The target is a helix-turn-helix protein from an unclassified Pelotomaculum.

Target sequence: MTVIELCRRAKGLSGVQLAKNLNLSRVVVSKIETGHKTWPRLRRDVSEALGVNEDVLFDETGRARVVPESELLKLLITKVN
Starting antibody Fv, heavy then light: VH: EVQLVESGGGLVQPGGSLRLSCAASGFTISDYAMHWVRQAPGKGLEWVASISPSGGTTSYADSVKGRFTISADTSKNTAYLQMNSLRAEDTAVYYCARDLVKNFPGVGIFDYWGQGTLVTVSS VL: DIQMTQSPSSLSASVGDRVTITCRASQSTSNILAWYQQKPGKAPKLLIYSDDVLQSGVPSRFSGSRSGTDFTLTISSLQPEDFATYYCQQSSITRTGPTFGQGTKVEIK

Folding the sequences together gives this model.
């Protein structure tokens, strides 16, 4: 499970609800969450919608980051949010 | 300094109600998920309920669903646990705890705990 | 749900001993792992989170590790203040309800 999906679920948001918040289709949100390449404005919008820094959500290639939850907690503590 | 102070515990008959309070100081309660964890006498720890920052989402253990309600009042910097339809098995020390991560719905790891308040449910 | 089974339930040790407490998950998990210390009449105190990260103010003689479904708390040289009950915990960001192990009481031999 990607960090984006983990954070979305932690906020109690469905994929449809996140899509609505981002003004995107549910299919596009599914592609973002499953590691398809993204662009800078989209990454900022996802970061703002989830309240989580971009570099926690996305890797250096602009794809959804995948880490175990224990490693995600380390990232959340290390990054000023 | 971060402090959590629980109050409202006591002796109650089965089927009764109590409201527990958790007064927070040294931080703003709406910045953190807040939790209730209980411990029956001589027993281990059991998570009871959680509320996300600013109260958007609540969750409950199956053993208390429909009977307990967690809430927070940001103007008083206080979290609450309303306990209804109390049973003997609800007898425990109830701890209020702060989630480790600021401005996040909650990771379920508790960095600060109150001293606890004893609830005794006895017929 | 993931159940956490601690072993041993209790142990007796002397000051200076190396103490190891094991917590086993009922199934493989990438969930968050933490360890708490509780002294009689007191609230639990967070020692370790994310398998191996010491909470601020926790002495370096405490360490944690994960191997498969086994999670270990080690006290390298037991001190008088370390006689307490220790709890492991798992938690998931997306699942309701962290679960705790049943506890391990560390007593003076």
């Amino acid at each position: 499970m990607t960090v984006i999906e983990l954070c979305r679920r932690a906020k109690g948001l469905s994929g449809v609800q996140l899509a609505k918040n981002l003004n995107l289709s549910r299919v596009v949100v599914s592609k973002i969450e499953t590691g398809h390449k993204t662009w800078p404005r989209l990454r900022r919008d996802v970061s703002e919608a989830l309240g989580v820094n971009e570099d926690v959500l996305f890797d250096e290639t602009g794809r959804a980051r995948v880490v175990p939850e224990s490693e995600l907690l380390k990232l959340l503590i290390t990054k000023v949010n | 300094e971060v402090q959590l102070v629980e109050s409202g515990g006591g002796l109650v008959q089965p089927g009764g109600s109590l409201r527990l309070s958790c007064a927070a100081s040294g931080f703003t309660i709406s910045d953190y998920a807040m939790h209730w964890v209980r411990q029956a006498p001589g027993k281990g720890l059991e998570w009871v309920a959680s509320i996300s920052p600013s109260g958007g989402t609540t969750s409950y253990a199956d053993s208390v669903k429909g009977r307990f309600t967690i809430s927070a009042d940001t103007s008083k910097n206080t979290a609450y646990l309303q306990m209804n339809s109390l049973r003997a098995e609800d007898t425990a020390v109830y701890y209020c705890a702060r989630d480790l991560v600021k401005n996040f719905p909650g990771v379920g790891i508790f960095d600060y705990w109150g001293q606890g308040t004893l609830v005794t449910v006895s017929s | 749900d993931i159940q956490m089974t601690q072993s041993p339930s209790s142990l007796s040790a002397s000051v200076g001993d190396r103490v190891t407490i094991t917590c086993r998950a009922s199934q493989s998990t990438s969930n968050i792992l933490a360890w708490y210390q509780q002294k009689p009449g007191k609230a639990p105190k967070l020692l370790i989170y994310s398998d191996d990260v010491l909470q601020s103010g926790v002495p370096s003689r405490f360490s944690g590790s994960r191997s498969g479904t086994d999670f270990t708390l080690t006290i390298s040289s037991l001190q008088p203040e370390d006689f307490a009950t220790y709890y492991c915990q798992q938690s998931s960001i997306t699942r309701t309800g962290p679960t705790f192990g049943q506890g391990t009481k560390v007593e003076i031999k």

Every structure and every binding outcome below is a computer prediction; nothing here has been measured in a lab.

Trial 1 is heavy V107G/light I32T, numbering each chain sequentially. Heavy V107 sits in CDR-H3 and packs on the target's L73, while light I32 in CDR-L1 packs on E69 and L73. The double mutant is a poorer predicted binder than the starting design, which stays the current lead. The model can't place either new residue reliably, so the reason has to come from general chemistry: both mutations strip greasy surface from around L73, glycine by having no side chain and threonine by being more polar. Which one matters more can't be told.

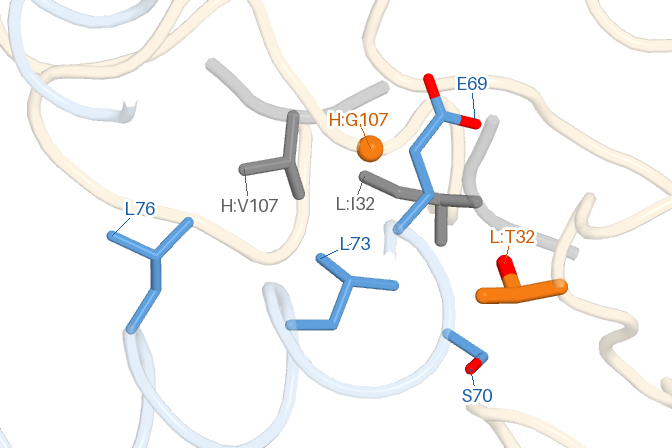
Close-up of light I32T and heavy V107G, with the old side chains gray, the new ones orange and target residues E69, S70, L73 and L76 blue. Throughout, dashed lines are the polar contacts of just the one model drawn; the discussion ignores those that don't recur across predictions.

Trial 2 is heavy F104L/light I93S. Heavy F104, in CDR-H3, reaches C7, A10, V52 and L76 of the target. Light I93, in CDR-L3, packs on A10, E69 and L72, and its backbone hydrogen-bonds to E69. Predicted affinity decreases by a large margin, and the current lead is unchanged. Neither new side chain has a trustworthy position in the model. The likely problem is lost hydrophobic contact, since leucine is smaller than phenylalanine and has no ring, and serine is small and polar. The two effects aren't separated.

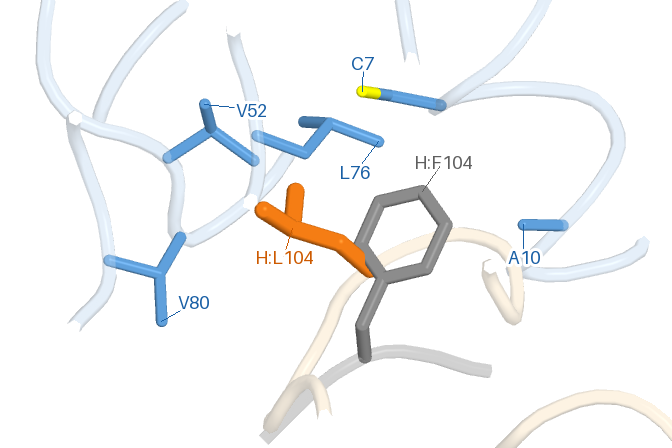
Close-up of heavy F104L with target residues C7, A10, V52, L76 and V80.

Trial 3 moves to the light chain with S30K/S50T. S30, in CDR-L1, packs on P68 and shares backbone-to-backbone hydrogen bonds with E69 and S70. S50, in CDR-L2, uses its side chain to hydrogen-bond to the backbone of S70 and also packs on K74. The pair is expected to hurt binding, so the current lead stays put. New contacts can't be read with any confidence. A lysine near the target's E69 looks attractive on charge alone, so simple charge pairing doesn't explain this result.

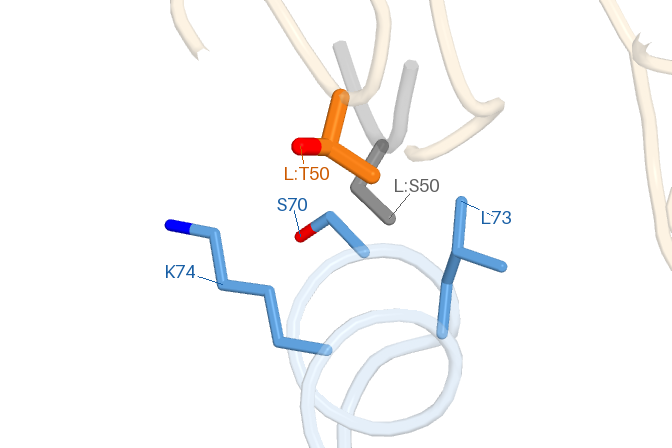
Close-up of light S50T with target residues S70, L73 and K74.

Trial 4 is a single mutation, heavy P105Q. P105 is in CDR-H3 and packs on the target's A10 and K11. The glutamine version is expected to be a weaker binder, and the current lead holds. This time the blame falls on one residue, although its new position is uncertain. A plausible reason is that proline is rigid and nonpolar, whereas glutamine is flexible and polar.

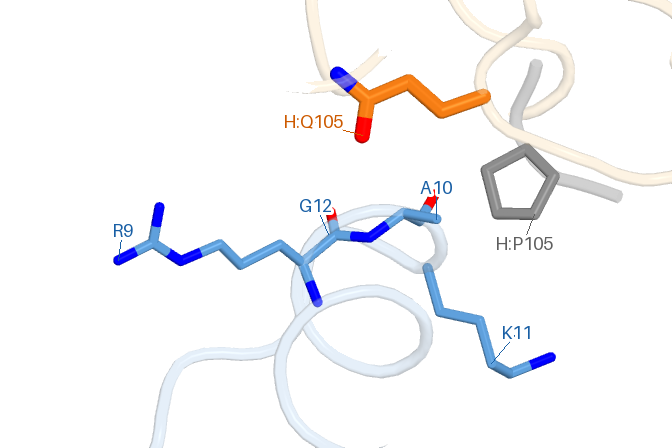
Close-up of heavy P105Q with target residues R9, A10, K11 and G12.

Trial 5 is light Y49W/I93K. Y49 is a framework residue whose ring lies against L73, and I93 is the CDR-L3 residue that covers A10, E69 and L72. This is a much poorer predicted binder, and it isn't carried forward. The model gives no dependable view of either replacement. Lysine could in principle pair with E69, but it would also put a charge beside the nonpolar A10 and L72, which may cost more than it returns. The tryptophan's share is unknown.

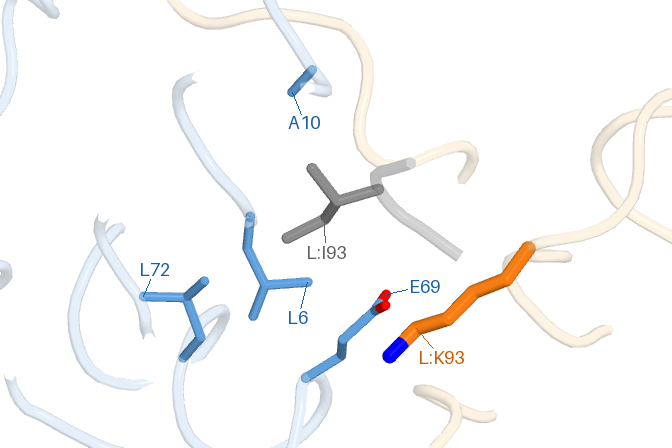
Close-up of light I93K, laid onto the earlier design's pose, with target residues L6, A10, E69 and L72.

Trial 6 is light V53W on its own. V53 is in CDR-L2, where its small side chain packs on K74 only. Predicted affinity increases by a large margin, and the mutant becomes the current lead. W53 now packs on K74, I77 and T78, and the backbone of light N31 gains a hydrogen bond to S70. The likely reason is size: a broad aromatic ring covers a stretch of helix that valine is too short to reach.

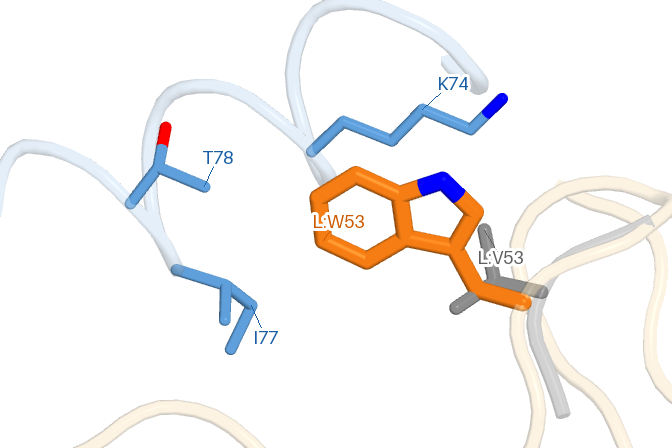
Close-up of light V53W with target residues K74, I77 and T78.

Trial 7 is heavy F104L/P105D, built on the W53 design. F104 now packs on C7, V52 and L76, and P105 still packs on A10 and K11. The result is expected to be a far weaker binder, so the current lead remains. L104 touches R9, A10 and L76, giving up C7 and V52, while D105 forms a salt bridge with R9. Elsewhere, heavy L100 loses I77 and light N31 loses its hydrogen bond to S70. The new salt bridge evidently doesn't make up for the hydrophobic contact that is lost, though the two mutations can't be judged apart.

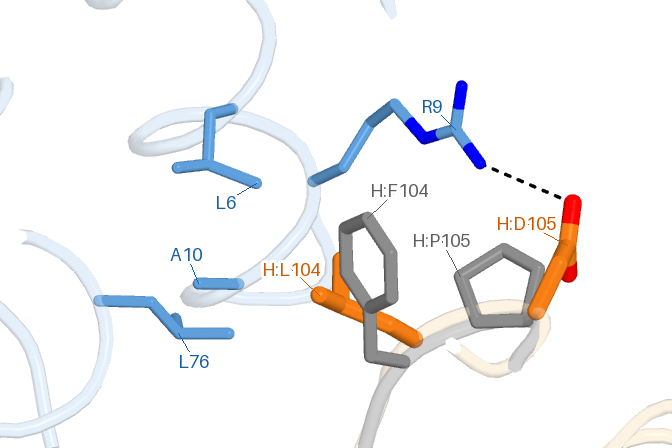
Close-up of heavy F104L and P105D, with the old binder laid onto the new pose, and target residues L6, R9, A10 and L76.

Trial 8 is heavy G106S/light S30D. G106, in CDR-H3, has no steady contact with the target, and S30 has the P68 packing and backbone hydrogen bonds described earlier. The pair is a better predicted binder and becomes the current lead. S106 also lacks a steady contact. D30 packs on P68 and E69, and its side chain hydrogen-bonds to the backbone of E69, yet it also sits near that residue's negative charge. The new hydrogen bond may outweigh the repulsion, but the contacts don't settle it, and a contribution from S106 can't be excluded.

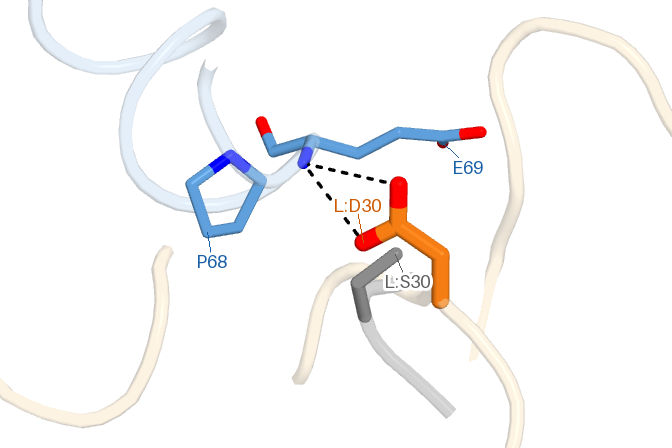
Close-up of light S30D with target residues P68 and E69.

Trial 9 is light S50R alone. S50 hydrogen-bonds to the backbone of S70 and packs on S70 and K74. The mutation is expected to hurt badly, and the current lead is kept. R50 retains the hydrogen bond and adds a salt bridge with E71, but light D52 loses its own salt bridge with K74 and light I32 no longer packs on E69. A large positive side chain probably fits poorly this close to K74, which is also positive.

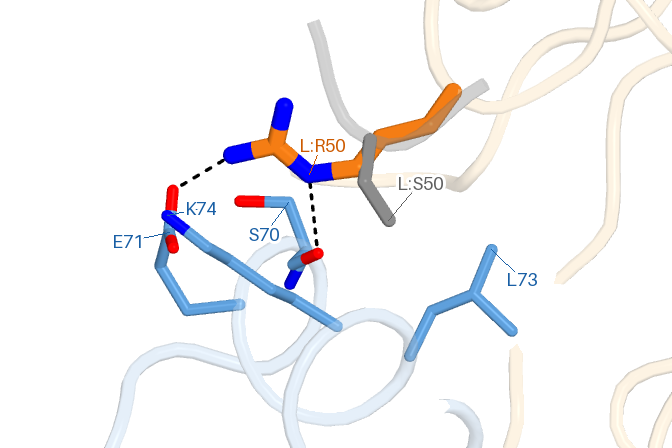
Close-up of light S50R with target residues S70, E71, L73 and K74.

Trial 10 is light S50I/S92Y. S50 has the contacts just given, and S92, in CDR-L3, hydrogen-bonds to E69. The double mutant is a much poorer predicted binder, leaving the current lead in place. I50 packs on S70, L73 and K74, and Y92 packs on E69, but both serine hydrogen bonds are gone. So are the D52 salt bridge with K74 and the packing of Y49 on L73. Added bulk that disturbs these neighbors is a reasonable guess, without saying which mutation is responsible.

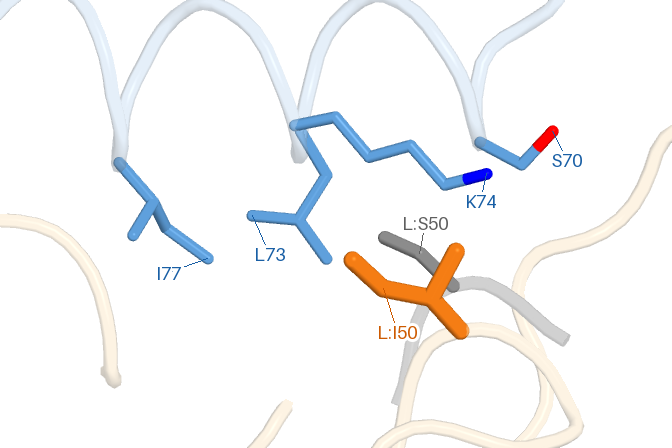
Close-up of light S50I with target residues S70, L73, K74 and I77.

Trial 11 is heavy I109V/light T94I. I109, in CDR-H3, makes only marginal contact with L73, and T94, in CDR-L3, packs on L6. The pair is expected to help, and it becomes the current lead. V109 is as marginal as before, while I94 packs on M1, L6 and R9; heavy V101 also picks up L76. The larger, greasier isoleucine suits M1 and L6, so it is the likelier contributor, though neither mutation is tested alone.

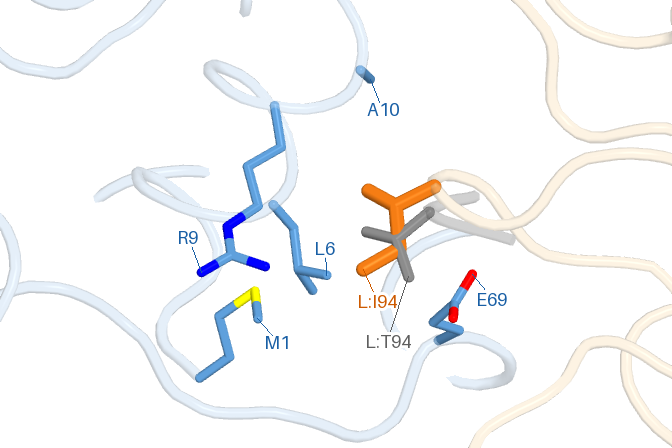
Close-up of light T94I with target residues M1, L6, R9, A10 and E69.

Trial 12 is heavy L100I/light S50N. L100, in CDR-H3, packs on L73 and I77, and S50 is as before. Predicted affinity decreases sharply, and the current lead stands. I100 makes only faint contact with L73 and I77. N50 keeps the hydrogen bond to the S70 backbone but packs on S70 and L73 rather than K74, and both D30 and I32 lose packing on E69. Heavy T57 gains a hydrogen bond to the backbone of K11, evidently too little to compensate. The weaker grip of I100, a differently branched side chain, may be part of the cause.

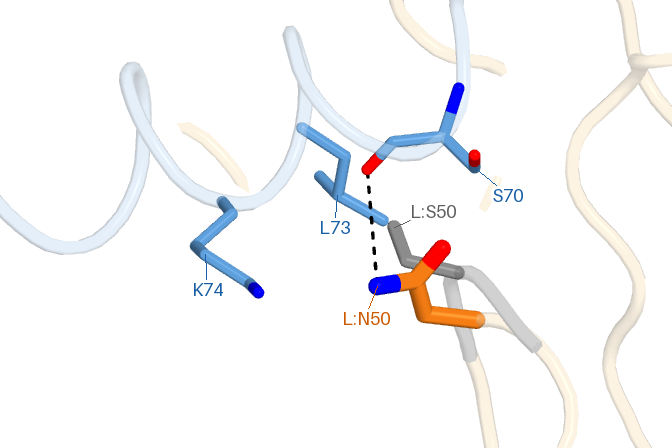
Close-up of light S50N with target residues S70, L73 and K74.

Trial 13 is light S50A/S92N, touching the same two serines as trial 10. Predicted affinity stays about the same, and the current lead is not replaced. A50 loses the hydrogen bond but packs on S70, L73 and K74, while N92 has only slight contact with E69. I93 gains L6 and I94 gains A10. Both serine hydrogen bonds therefore look dispensable in this pairing, which makes bulk a better explanation for trial 10 than the loss of those bonds.

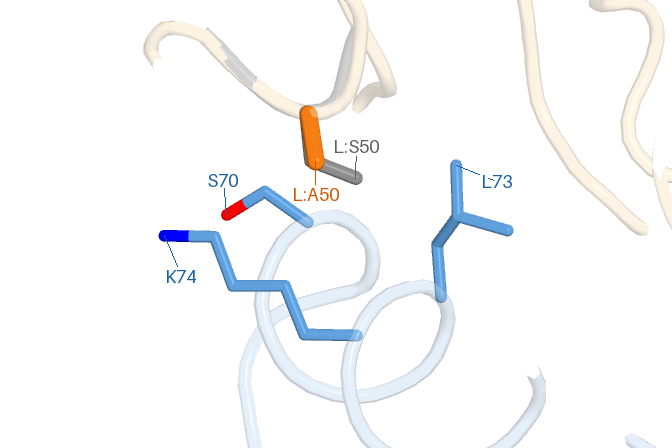
Close-up of light S50A with target residues S70, L73 and K74.

Trial 14 is light Y49F alone, at the framework tyrosine that packs on L73. It is predicted to bind about equally well, so the current lead carries on. F49 packs on L73 just as tyrosine does. The hydroxyl seems to add little here.

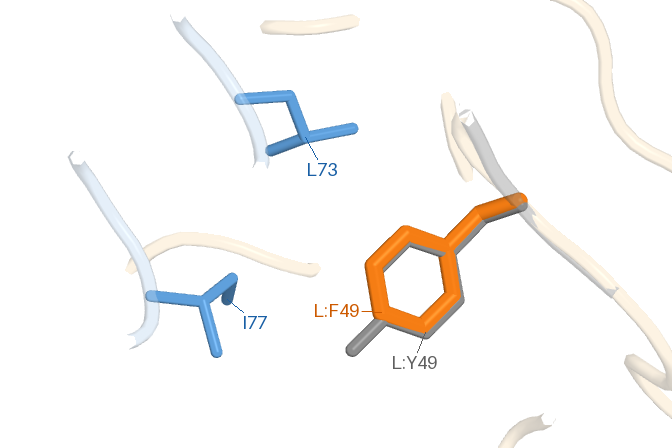
Close-up of light Y49F with target residues L73 and I77.

Trial 15 is light D52Y/S92K. D52, in CDR-L2, forms a salt bridge with K74, and S92 hydrogen-bonds to E69. The pair is expected to be a far weaker binder and is dropped. Y52 has little contact with K74, and K92 packs on E69 without a salt bridge. Heavy L100 loses L73, heavy P105 loses K11 and D30 loses its packing on E69. Losing the negative charge that pairs with K74 is a likely factor, but K92 may share the blame.

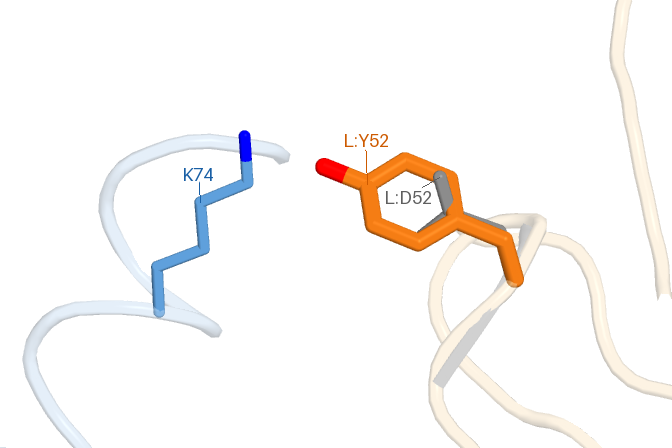
Close-up of light D52Y, with the old binder laid onto the new pose, and target residue K74.

Trial 16 is heavy V107F/light Y49T. Both original residues pack on L73. The combination is a much poorer predicted binder, and the current lead is retained. F107 actually touches more, namely L72, L73 and L76, and T49 still reaches L73, but D30 loses its hydrogen bond and packing at E69. The larger phenylalanine may push the light chain out of place, though the loss of the ring at 49 could matter as well.

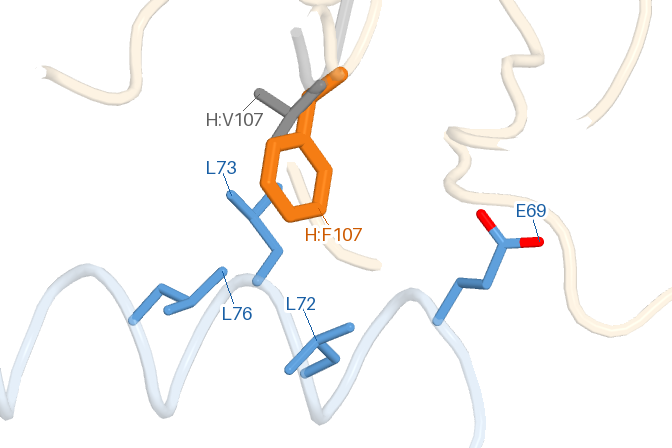
Close-up of heavy V107F with target residues E69, L72, L73 and L76.

Trial 17 is heavy P105L/light W53I. P105 packs on A10 and K11, and W53 now packs on K74 and T78. Predicted affinity decreases by a large margin, and the current lead is unchanged. L105 touches the same two residues as proline, while I53 keeps K74 and loses T78. The smaller, ringless side chain at 53 is a likely cause, in line with trial 6, but leucine's flexibility at 105 could contribute.

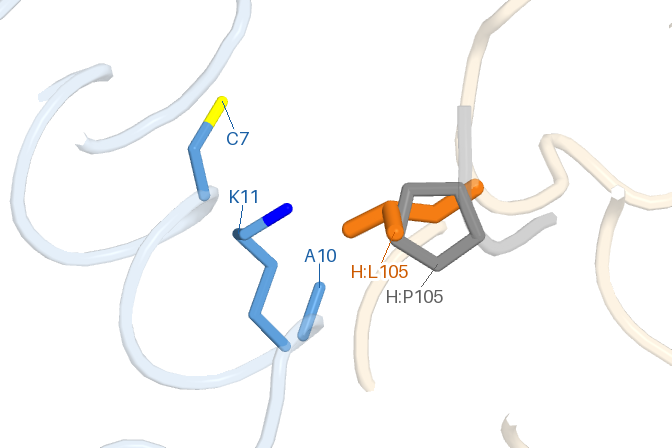
Close-up of heavy P105L with target residues C7, A10 and K11.

The best design overall is the one from trial 11. It carries heavy G106S/I109V and light S30D/V53W/T94I, and is expected to be a far stronger binder than the start.

Final Fv, heavy then light: VH: EVQLVESGGGLVQPGGSLRLSCAASGFTISDYAMHWVRQAPGKGLEWVASISPSGGTTSYADSVKGRFTISADTSKNTAYLQMNSLRAEDTAVYYCARDLVKNFPSVGVFDYWGQGTLVTVSS VL: DIQMTQSPSSLSASVGDRVTITCRASQSTDNILAWYQQKPGKAPKLLIYSDDWLQSGVPSRFSGSRSGTDFTLTISSLQPEDFATYYCQQSSIIRTGPTFGQGTKVEIK

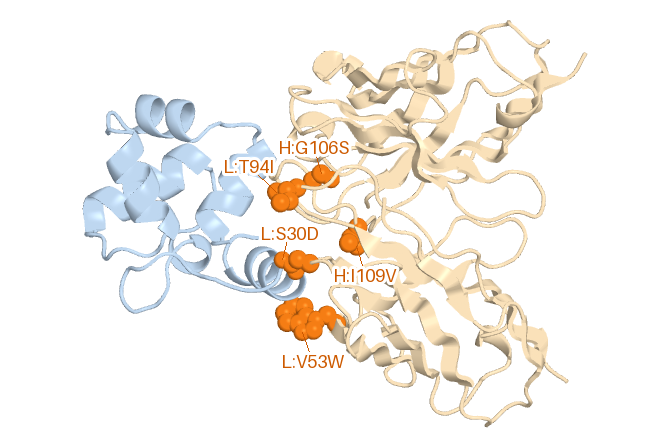
The whole final complex, with the target pale blue, the binder pale orange and the side chains that differ from the start shown as orange spheres.

So what does this target want from a binder? The predictions favor a greasy heavy-chain CDR-H3 set against the target's helices: phenylalanine at 104 for C7, V52 and L76, proline at 105 for A10 and K11, and leucine at 100 and valine at 107 for L73. Only proline is backed by a single mutation; the others were always changed in company.

On the light chain, the clearest preference is a large aromatic at 53, over K74 and T78. Position 49 accepts tyrosine or phenylalanine against L73. Isoleucine is favored at 93, and probably at 94, where it meets M1 and L6. Aspartate at 52 appears useful for its salt bridge with K74, and aspartate at 30 comes with a gain that may partly belong to heavy S106.

At light 50, keep the side chain small: serine works, alanine looks tolerable, and arginine is clearly disfavored. Light 92 seems to tolerate serine or asparagine, while tyrosine and lysine appear only in losing pairs. Above all, the predictions advise against trading hydrophobic contact for a new charge, as the salt bridges gained by heavy D105 and light R50 both come with much weaker predicted binding.